Mutations in a nanobody designed against a bacterial MutT/nudix family protein

The target was a bacterial MutT/nudix family protein.

Target sequence: MPAGPAPGRVGVGVGVLVVHQGLVLLGRRLGAHGAGSWAAPGGALAFGEGLEACAARELHEETGLEARHYELGPYTSDVHAEAGRHDLTVFVVARGIVGTPARREPDRCEGWAWFPWDRWPQPLFAPLASLRAIGWRPGGA

Starting nanobody, numbered sequentially along the chain: QVQLVESGGGLVQAEGSLRLSCLVSGDIFSKAILGWYRQAPGKQREFVARIFKNGDTVYADSVRGRFTISKDNSKKTLYLQMGSLQPEDTAVYYCRLLYAHAYWGQGTQVTVSS

Modelled complex:
Amino acid sequence: MPAGPAPGRVGVGVGVLVVHQGLVLLGRRLGAHGAGSWAAPGGALAFGEGLEACAARELHEETGLEARHYELGPYTSDVHAEAGRHDLTVFVVARGIVGTPARREPDRCEGWAWFPWDRWPQPLFAPLASLRAIGWRPGGA
Amino acid sequence: QVQLVESGGGLVQAEGSLRLSCLVSGDIFSKAILGWYRQAPGKQREFVARIFKNGDTVYADSVRGRFTISKDNSKKTLYLQMGSLQPEDTAVYYCRLLYAHAYWGQGTQVTVSS
Repeated sequence: MPAGPAPGRVGVGVGVLVVHQGLVLLGRRLGAHGAGSWAAPGGALAFGEGLEACAARELHEETGLEARHYELGPYTSDVHAEAGRHDLTVFVVARGIVGTPARREPDRCEGWAWFPWDRWPQPLFAPLASLRAIGWRPGGA
Repeated sequence: QVQLVESGGGLVQAEGSLRLSCLVSGDIFSKAILGWYRQAPGKQREFVARIFKNGDTVYADSVRGRFTISKDNSKKTLYLQMGSLQPEDTAVYYCRLLYAHAYWGQGTQVTVSS
């Protein structure tokens, strides 16, 4: 291996903002990056995958939920220099929820709970913290 | 270019059955998330069923146990087998495809008489 670290790479992910009756769905992360922090459902954008497809896939895989429609929200750019990570996260708003959230990936999430937009738990996973900091709010909350 | 063409709709009596088909033109069928939505007059379009690339399926509560979504990659065709039909299932049914972009079909009318 060459001496010194390779240049950092920018990852792209989707965070799914599941909005239902003025609440948002969050879960506490386990195991991997950001363990112990609260995040929306989501994950890495796969090669060739569109943003709505990614949102639908990640929502299904992690919670079993379906949404009647998806719409683009804001994005965040989060740099963690110590870990050599830079992630661009595109948030996709999911509405018209079908089903009840399930803990489909128990090694990665403690479970799902609904929170008022103005009272999120702490600590927040970095992209969600960044989303909060920019002051964005979904319509019709 | 990707086109979705639904067929198999029609008039059927309550408790009857229909099978809807959605033929997809283009090479992305096997890579996509596919689904069915429906829209009754004066109502918002609602989710019916979805099938993921890996074969997992999800159904709206109102159709679970009565409808079965399936696909045939070799024929590039998505299916919805509808059983125990009720008048409230009357709607235009739409095929939906999600990949790099999202696509809707033109719809096929299903009318369930009492």

All structures and effects on binding were computed predictions, not measurements.

The first trial made the binder mutation Y99L in CDR3, where Tyr99 lay against target Gly48 and formed a backbone hydrogen bond with Gly50. Predicted affinity was essentially unchanged, and the starting design was kept. Leu99 retained the backbone bond, which needs no particular side chain, but lost the Gly48 contact. New contacts elsewhere, including a backbone bond from binder Ala100 to target Gly48, may have compensated.

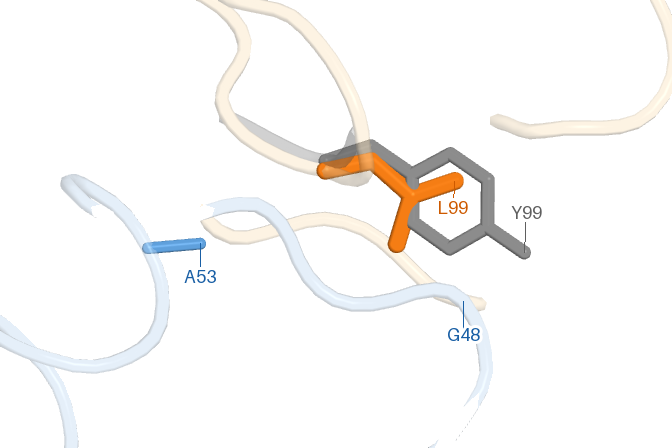
Y99L near target Gly48 and Ala53, with the old side chain gray, the new one orange and target residues blue. Each close-up shows one of several predicted models, with close polar atoms joined by dashes; the text counts only contacts that most of the models share.

The second trial combined D56P+Y99L+A100G. In CDR2, Asp56 packed against and hydrogen-bonded to target His60 and formed a salt bridge with Arg104, while Tyr99 and, marginally, Ala100 met the target's Gly48–Gly50 loop. Predicted affinity was far lower, and the binder could not be placed reliably. Proline cannot replace the aspartate's polar bonds and glycine loosens a loop, so either may have contributed.

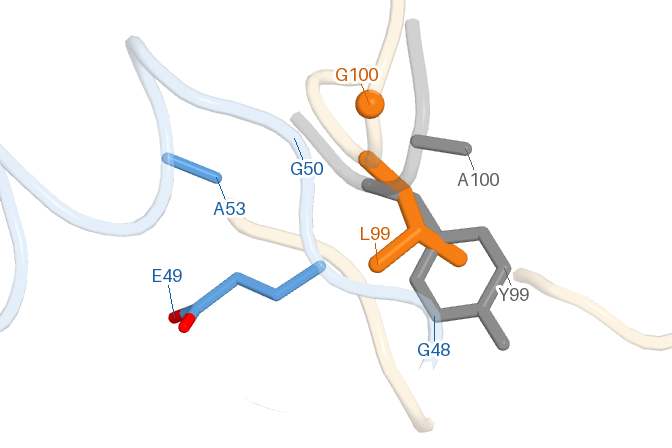
Y99L and A100G beside target Gly48, Glu49, Gly50 and Ala53.

Next came F52M+D56K+R96T. Phe52 in CDR2 rested on the target helix at Arg57 and His60, while Asp56 and the CDR3 residue Arg96 paired with target Arg104 and Glu52, respectively. The result was much lower predicted affinity and an uncertain binding position. Removing both salt bridges and bringing a positive lysine toward Arg104 offered a plausible explanation, although the ring at position 52 was lost too.

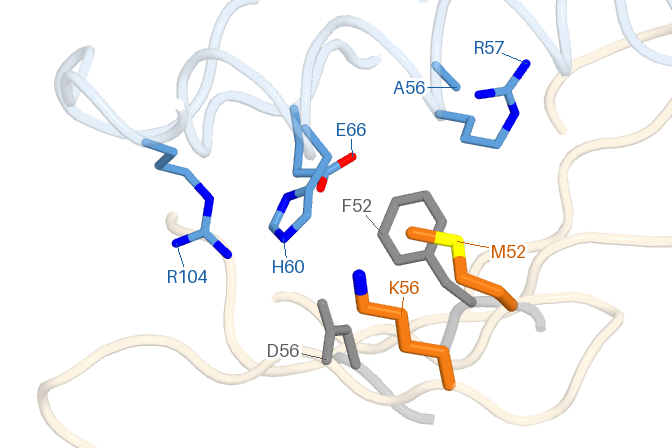
F52M and D56K with target Arg57, His60, Glu66 and Arg104.

I33M+F52R+Y99Q replaced the CDR1 residue Ile33, which touched target Ala53 and Arg57, together with the aromatic residues facing His60 and Gly48. Predicted affinity was again far lower, with no dependable model of the complex. An arginine at position 52 might have been repelled by target Arg57, but the mutations could not be separated.

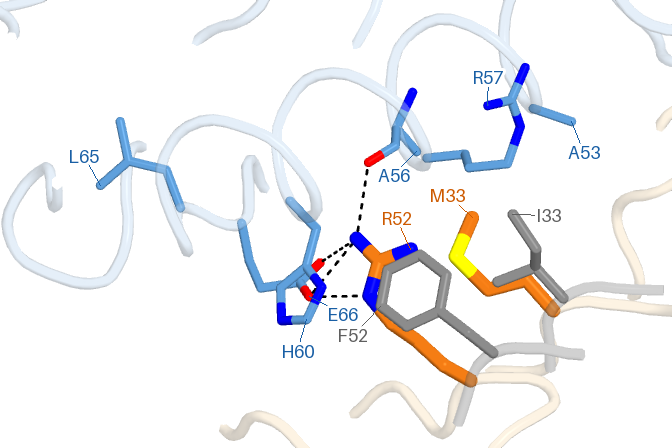
F52R and I33M near target Ala53, Ala56, Arg57 and His60.

The fifth trial made F52T alone, removing the ring that lay on target Arg57 and His60. This was enough to leave predicted affinity much lower and the binder's placement unresolved. Threonine was probably too small to cover the helix as a broad, flat ring could.

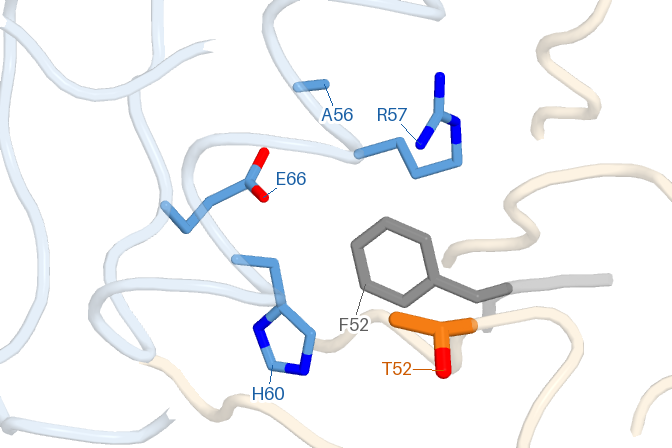
F52T facing target Ala56, Arg57, His60 and Glu66.

I33N+D56E+Y99A altered the residues contacting the target at Ala53 and Arg57, at His60 and Arg104, and at Gly48 and Gly50, respectively. The variant had far lower predicted affinity and no well-defined binding mode. Glutamate kept the negative charge, but its extra length may have fitted poorly, and the other mutations removed hydrophobic surface.

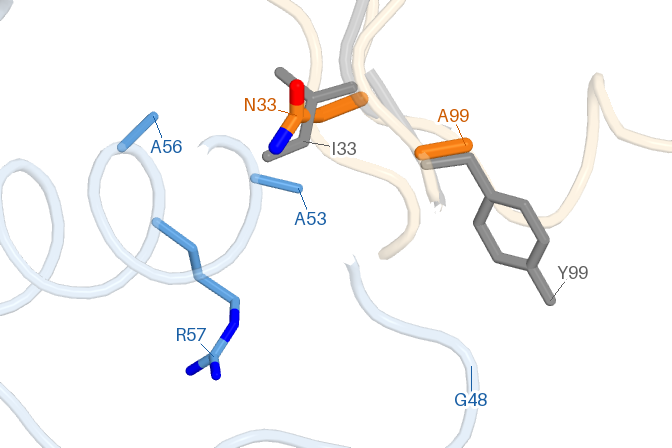
Y99A and I33N with target Gly48, Ala53, Ala56 and Arg57.

R96Y changed only the arginine that formed a salt bridge with target Glu52. Predicted affinity was much lower, and the partners no longer came together in a reliable way. Tyrosine carries no positive charge, which suggested that the ion pair helped anchor CDR3 to the helix.

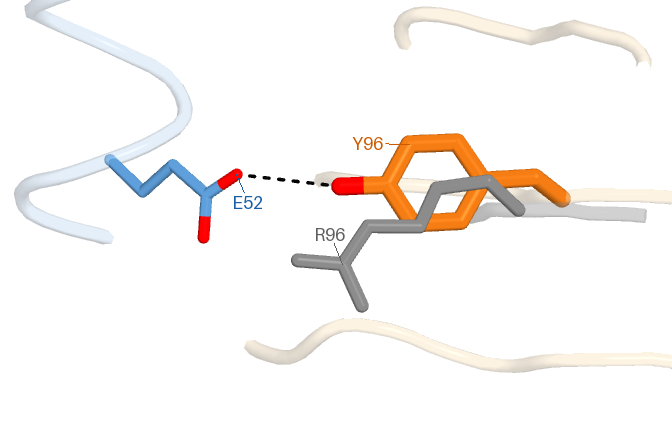
R96Y opposite target Glu52.

The eighth trial was I33V+R50G+L98H. Ile33 and the CDR3 residue Leu98 both touched target Ala53, Leu98 also lay against Glu52, and Arg50 in CDR2 formed a salt bridge with target Glu66. Far lower predicted affinity followed, with the complex poorly defined. Glycine left nothing to pair with Glu66, and the more polar histidine may have suited Ala53 less well than leucine.

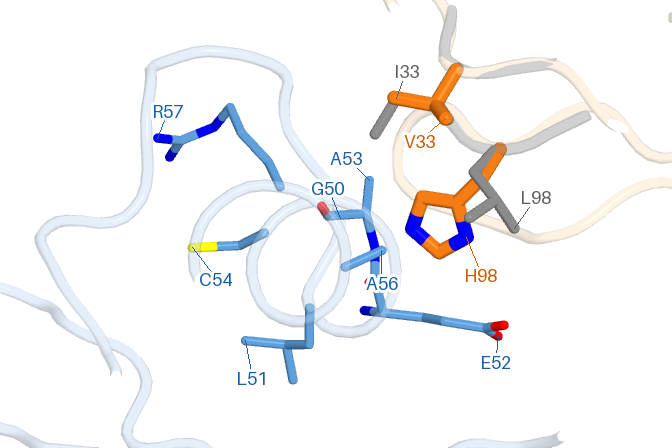
L98H and I33V, overlaid on the earlier design's pose, near target Glu52, Ala53, Ala56 and Arg57.

F52L+T57L+L98P changed two residues on the target helix, Phe52 at Arg57 and His60 and Leu98 at Glu52 and Ala53, along with Thr57 in CDR2, which had no persistent contact. Predicted affinity was much lower, and no trustworthy placement emerged. Loss of the ring or distortion of the CDR3 backbone by proline could have been responsible.

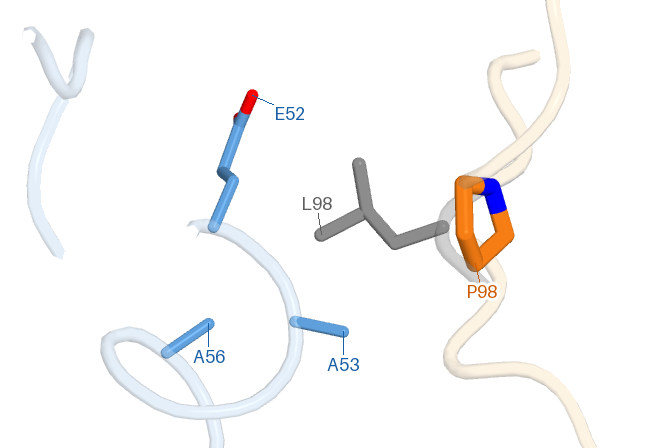
L98P, overlaid on the earlier design's pose, beside target Glu52, Ala53 and Ala56.

In R50N+L98M+A102G, Arg50 had paired with target Glu66, Leu98 had lain on Glu52 and Ala53, and Ala102 in CDR3 had only grazed Glu52. This combination also gave far lower predicted affinity and an uncertain complex. Neutral asparagine could not maintain the salt bridge, although added flexibility in CDR3 may have mattered as well.

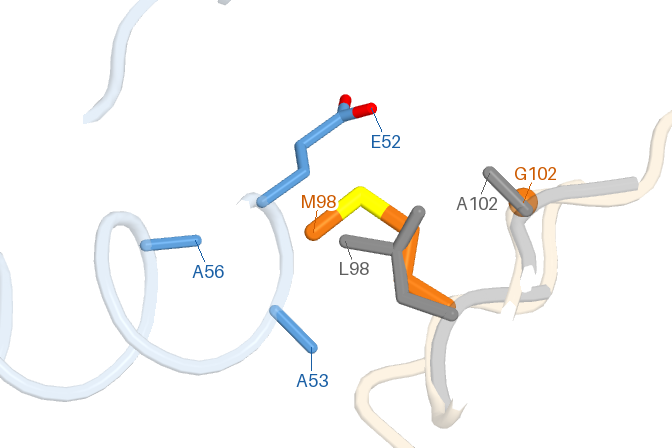
L98M and A102G near target Glu52, Ala53 and Ala56.

The eleventh trial made I33S, shortening the side chain that touched target Ala53 and Arg57. Predicted affinity was higher, and this variant became the best design so far. Ser33 made no lasting contact with the target, so its contacts did not explain the gain. Hydrophobic packing at this position appeared dispensable.

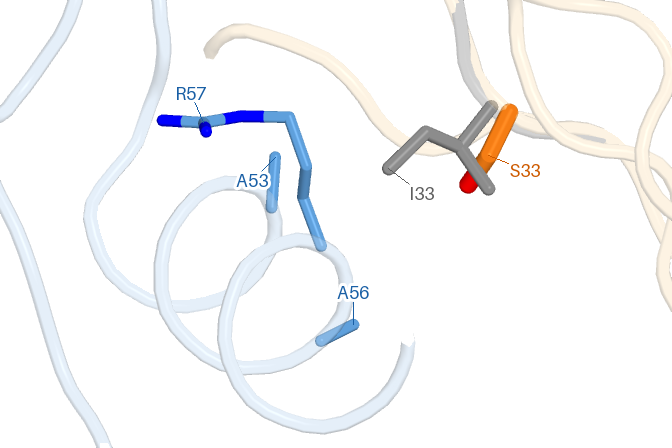
I33S facing target Ala53, Ala56 and Arg57.

H101R was then made in the Ser33 design, at a CDR3 position with no steady target contact. Predicted affinity stayed about the same, and the mutation was not kept. Arg101 did not engage the target either, which probably explained the tolerance.

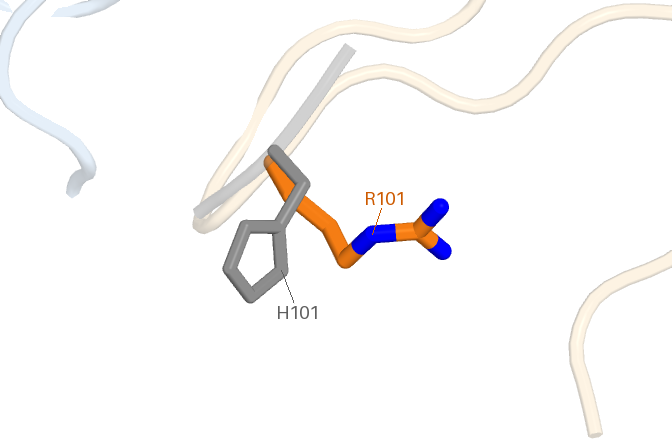
H101R, with no target residue close enough to be drawn.

F52I+Y59K+L98M followed. In the best design so far, Phe52 covered target Ala56, Arg57 and His60, Tyr59 in CDR2 brushed target Val98, and binder Leu98 lay on target Glu52 and Ala53. The variant's predicted affinity was far lower, and its binding position was unclear. Isoleucine is hydrophobic but lacks a flat face, so the result was consistent with a need for a ring at position 52, without isolating it.

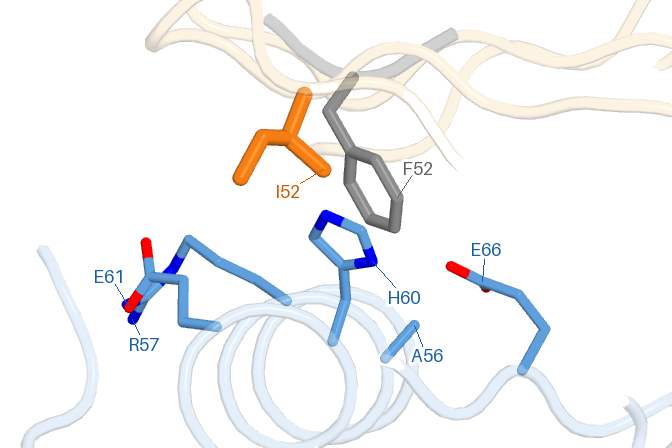
F52I with target Ala56, Arg57, His60 and Glu66.

F52L+D56N+Y59R again replaced Phe52 on the helix and Tyr59 near target Val98, this time with Asp56, the partner of target His60 and Arg104. Predicted affinity was much lower, without a credible arrangement of the two chains. Asparagine has nearly the shape of aspartate but no charge, so the loss of the salt bridge may have added to that of the ring.

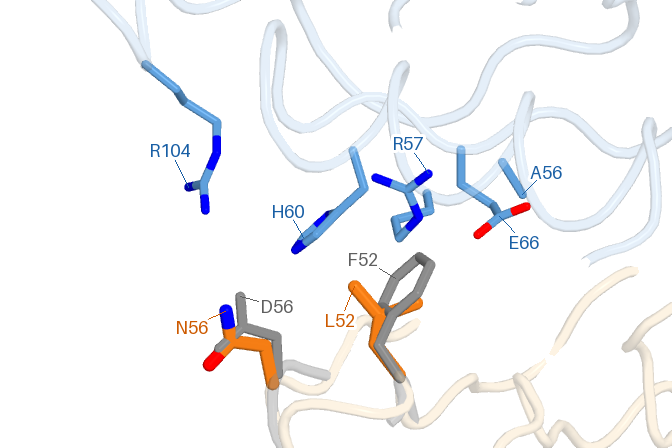
F52L and D56N, overlaid on the earlier design's pose, near target Arg57, His60, Glu66 and Arg104.

A102Y enlarged a CDR3 residue that had no regular target contact in the Ser33 design. It gave far lower predicted affinity and left the complex unresolved. No lost contact of Ala102 explained this, but the bulky ring may have crowded the region near target Glu52 or reshaped the loop.

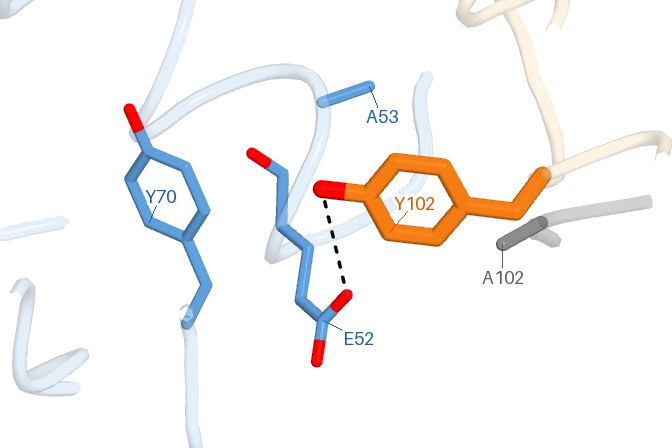
A102Y near target Glu52, Ala53 and Tyr70.

The sixteenth trial made S33I+F52Y+H101R. Neither Ser33 nor His101 steadily touched the target, while Phe52 lay on Ala56, Arg57 and His60. Predicted affinity was higher than for the Ser33 design, and all three mutations were kept. The restored Ile33 packed against target Ala53, Ala56 and Arg57. Tyr52 lay against His60 and Glu66 and hydrogen-bonded to Glu66, while the framework residue Phe47 lost its contact with that glutamate. Arg101 still made no steady contact. A ring bearing a hydroxyl plausibly suited this polar patch, but F52Y was never tested alone, so the gain could be assigned only to the combination.

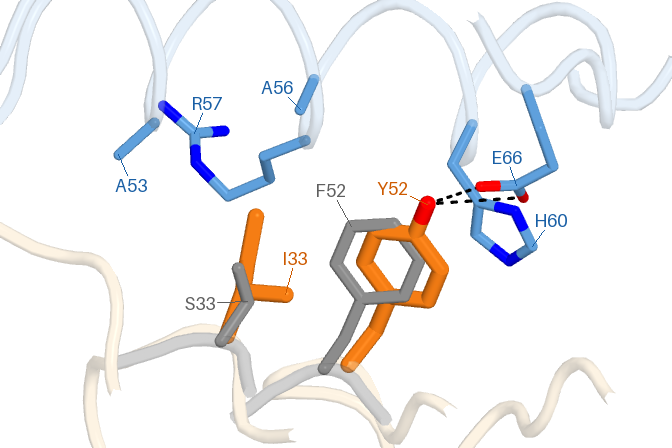
F52Y and S33I with target Ala53, Ala56, Arg57, His60 and Glu66.

This last variant was the best overall and differed from the start by F52Y+H101R. Its predicted affinity was far higher than the starting design's, and its interface was modelled with moderate confidence.

Final sequence: QVQLVESGGGLVQAEGSLRLSCLVSGDIFSKAILGWYRQAPGKQREFVARIYKNGDTVYADSVRGRFTISKDNSKKTLYLQMGSLQPEDTAVYYCRLLYARAYWGQGTQVTVSS

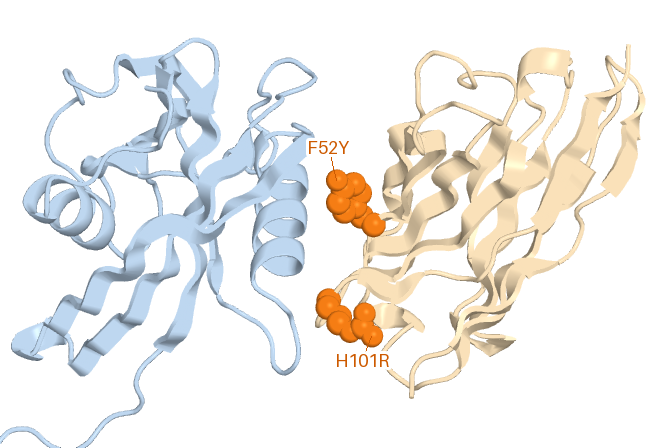
The final complex, with the target pale blue, the binder pale orange and side chains that differ from the start as orange spheres.

Overall, the predictions favored a binder that covered the target helix from Glu52 to His60, with complementary charges around it. Binder Arg96 paired with target Glu52, Arg50 with Glu66, and Asp56 with Arg104 and His60, although only Arg96 was tested alone. Position 52 favored an aromatic ring against target His60, with tyrosine also reaching Glu66. Binder Leu98 and Val58 supplied hydrophobic packing on target Glu52 and Ala53 and on Glu66, respectively. Position 99 bonded through its backbone to target Gly50 and tolerated leucine, though the final Tyr99 also packed on Gly48 and Glu49 and hydrogen-bonded to the backbone of target Phe47. Position 33 accepted serine or isoleucine, perhaps depending on its neighbors, and position 101 accepted histidine or arginine. The predictions argued against a non-aromatic residue at position 52, disturbing the three salt bridges, and a bulky side chain such as tyrosine at position 102.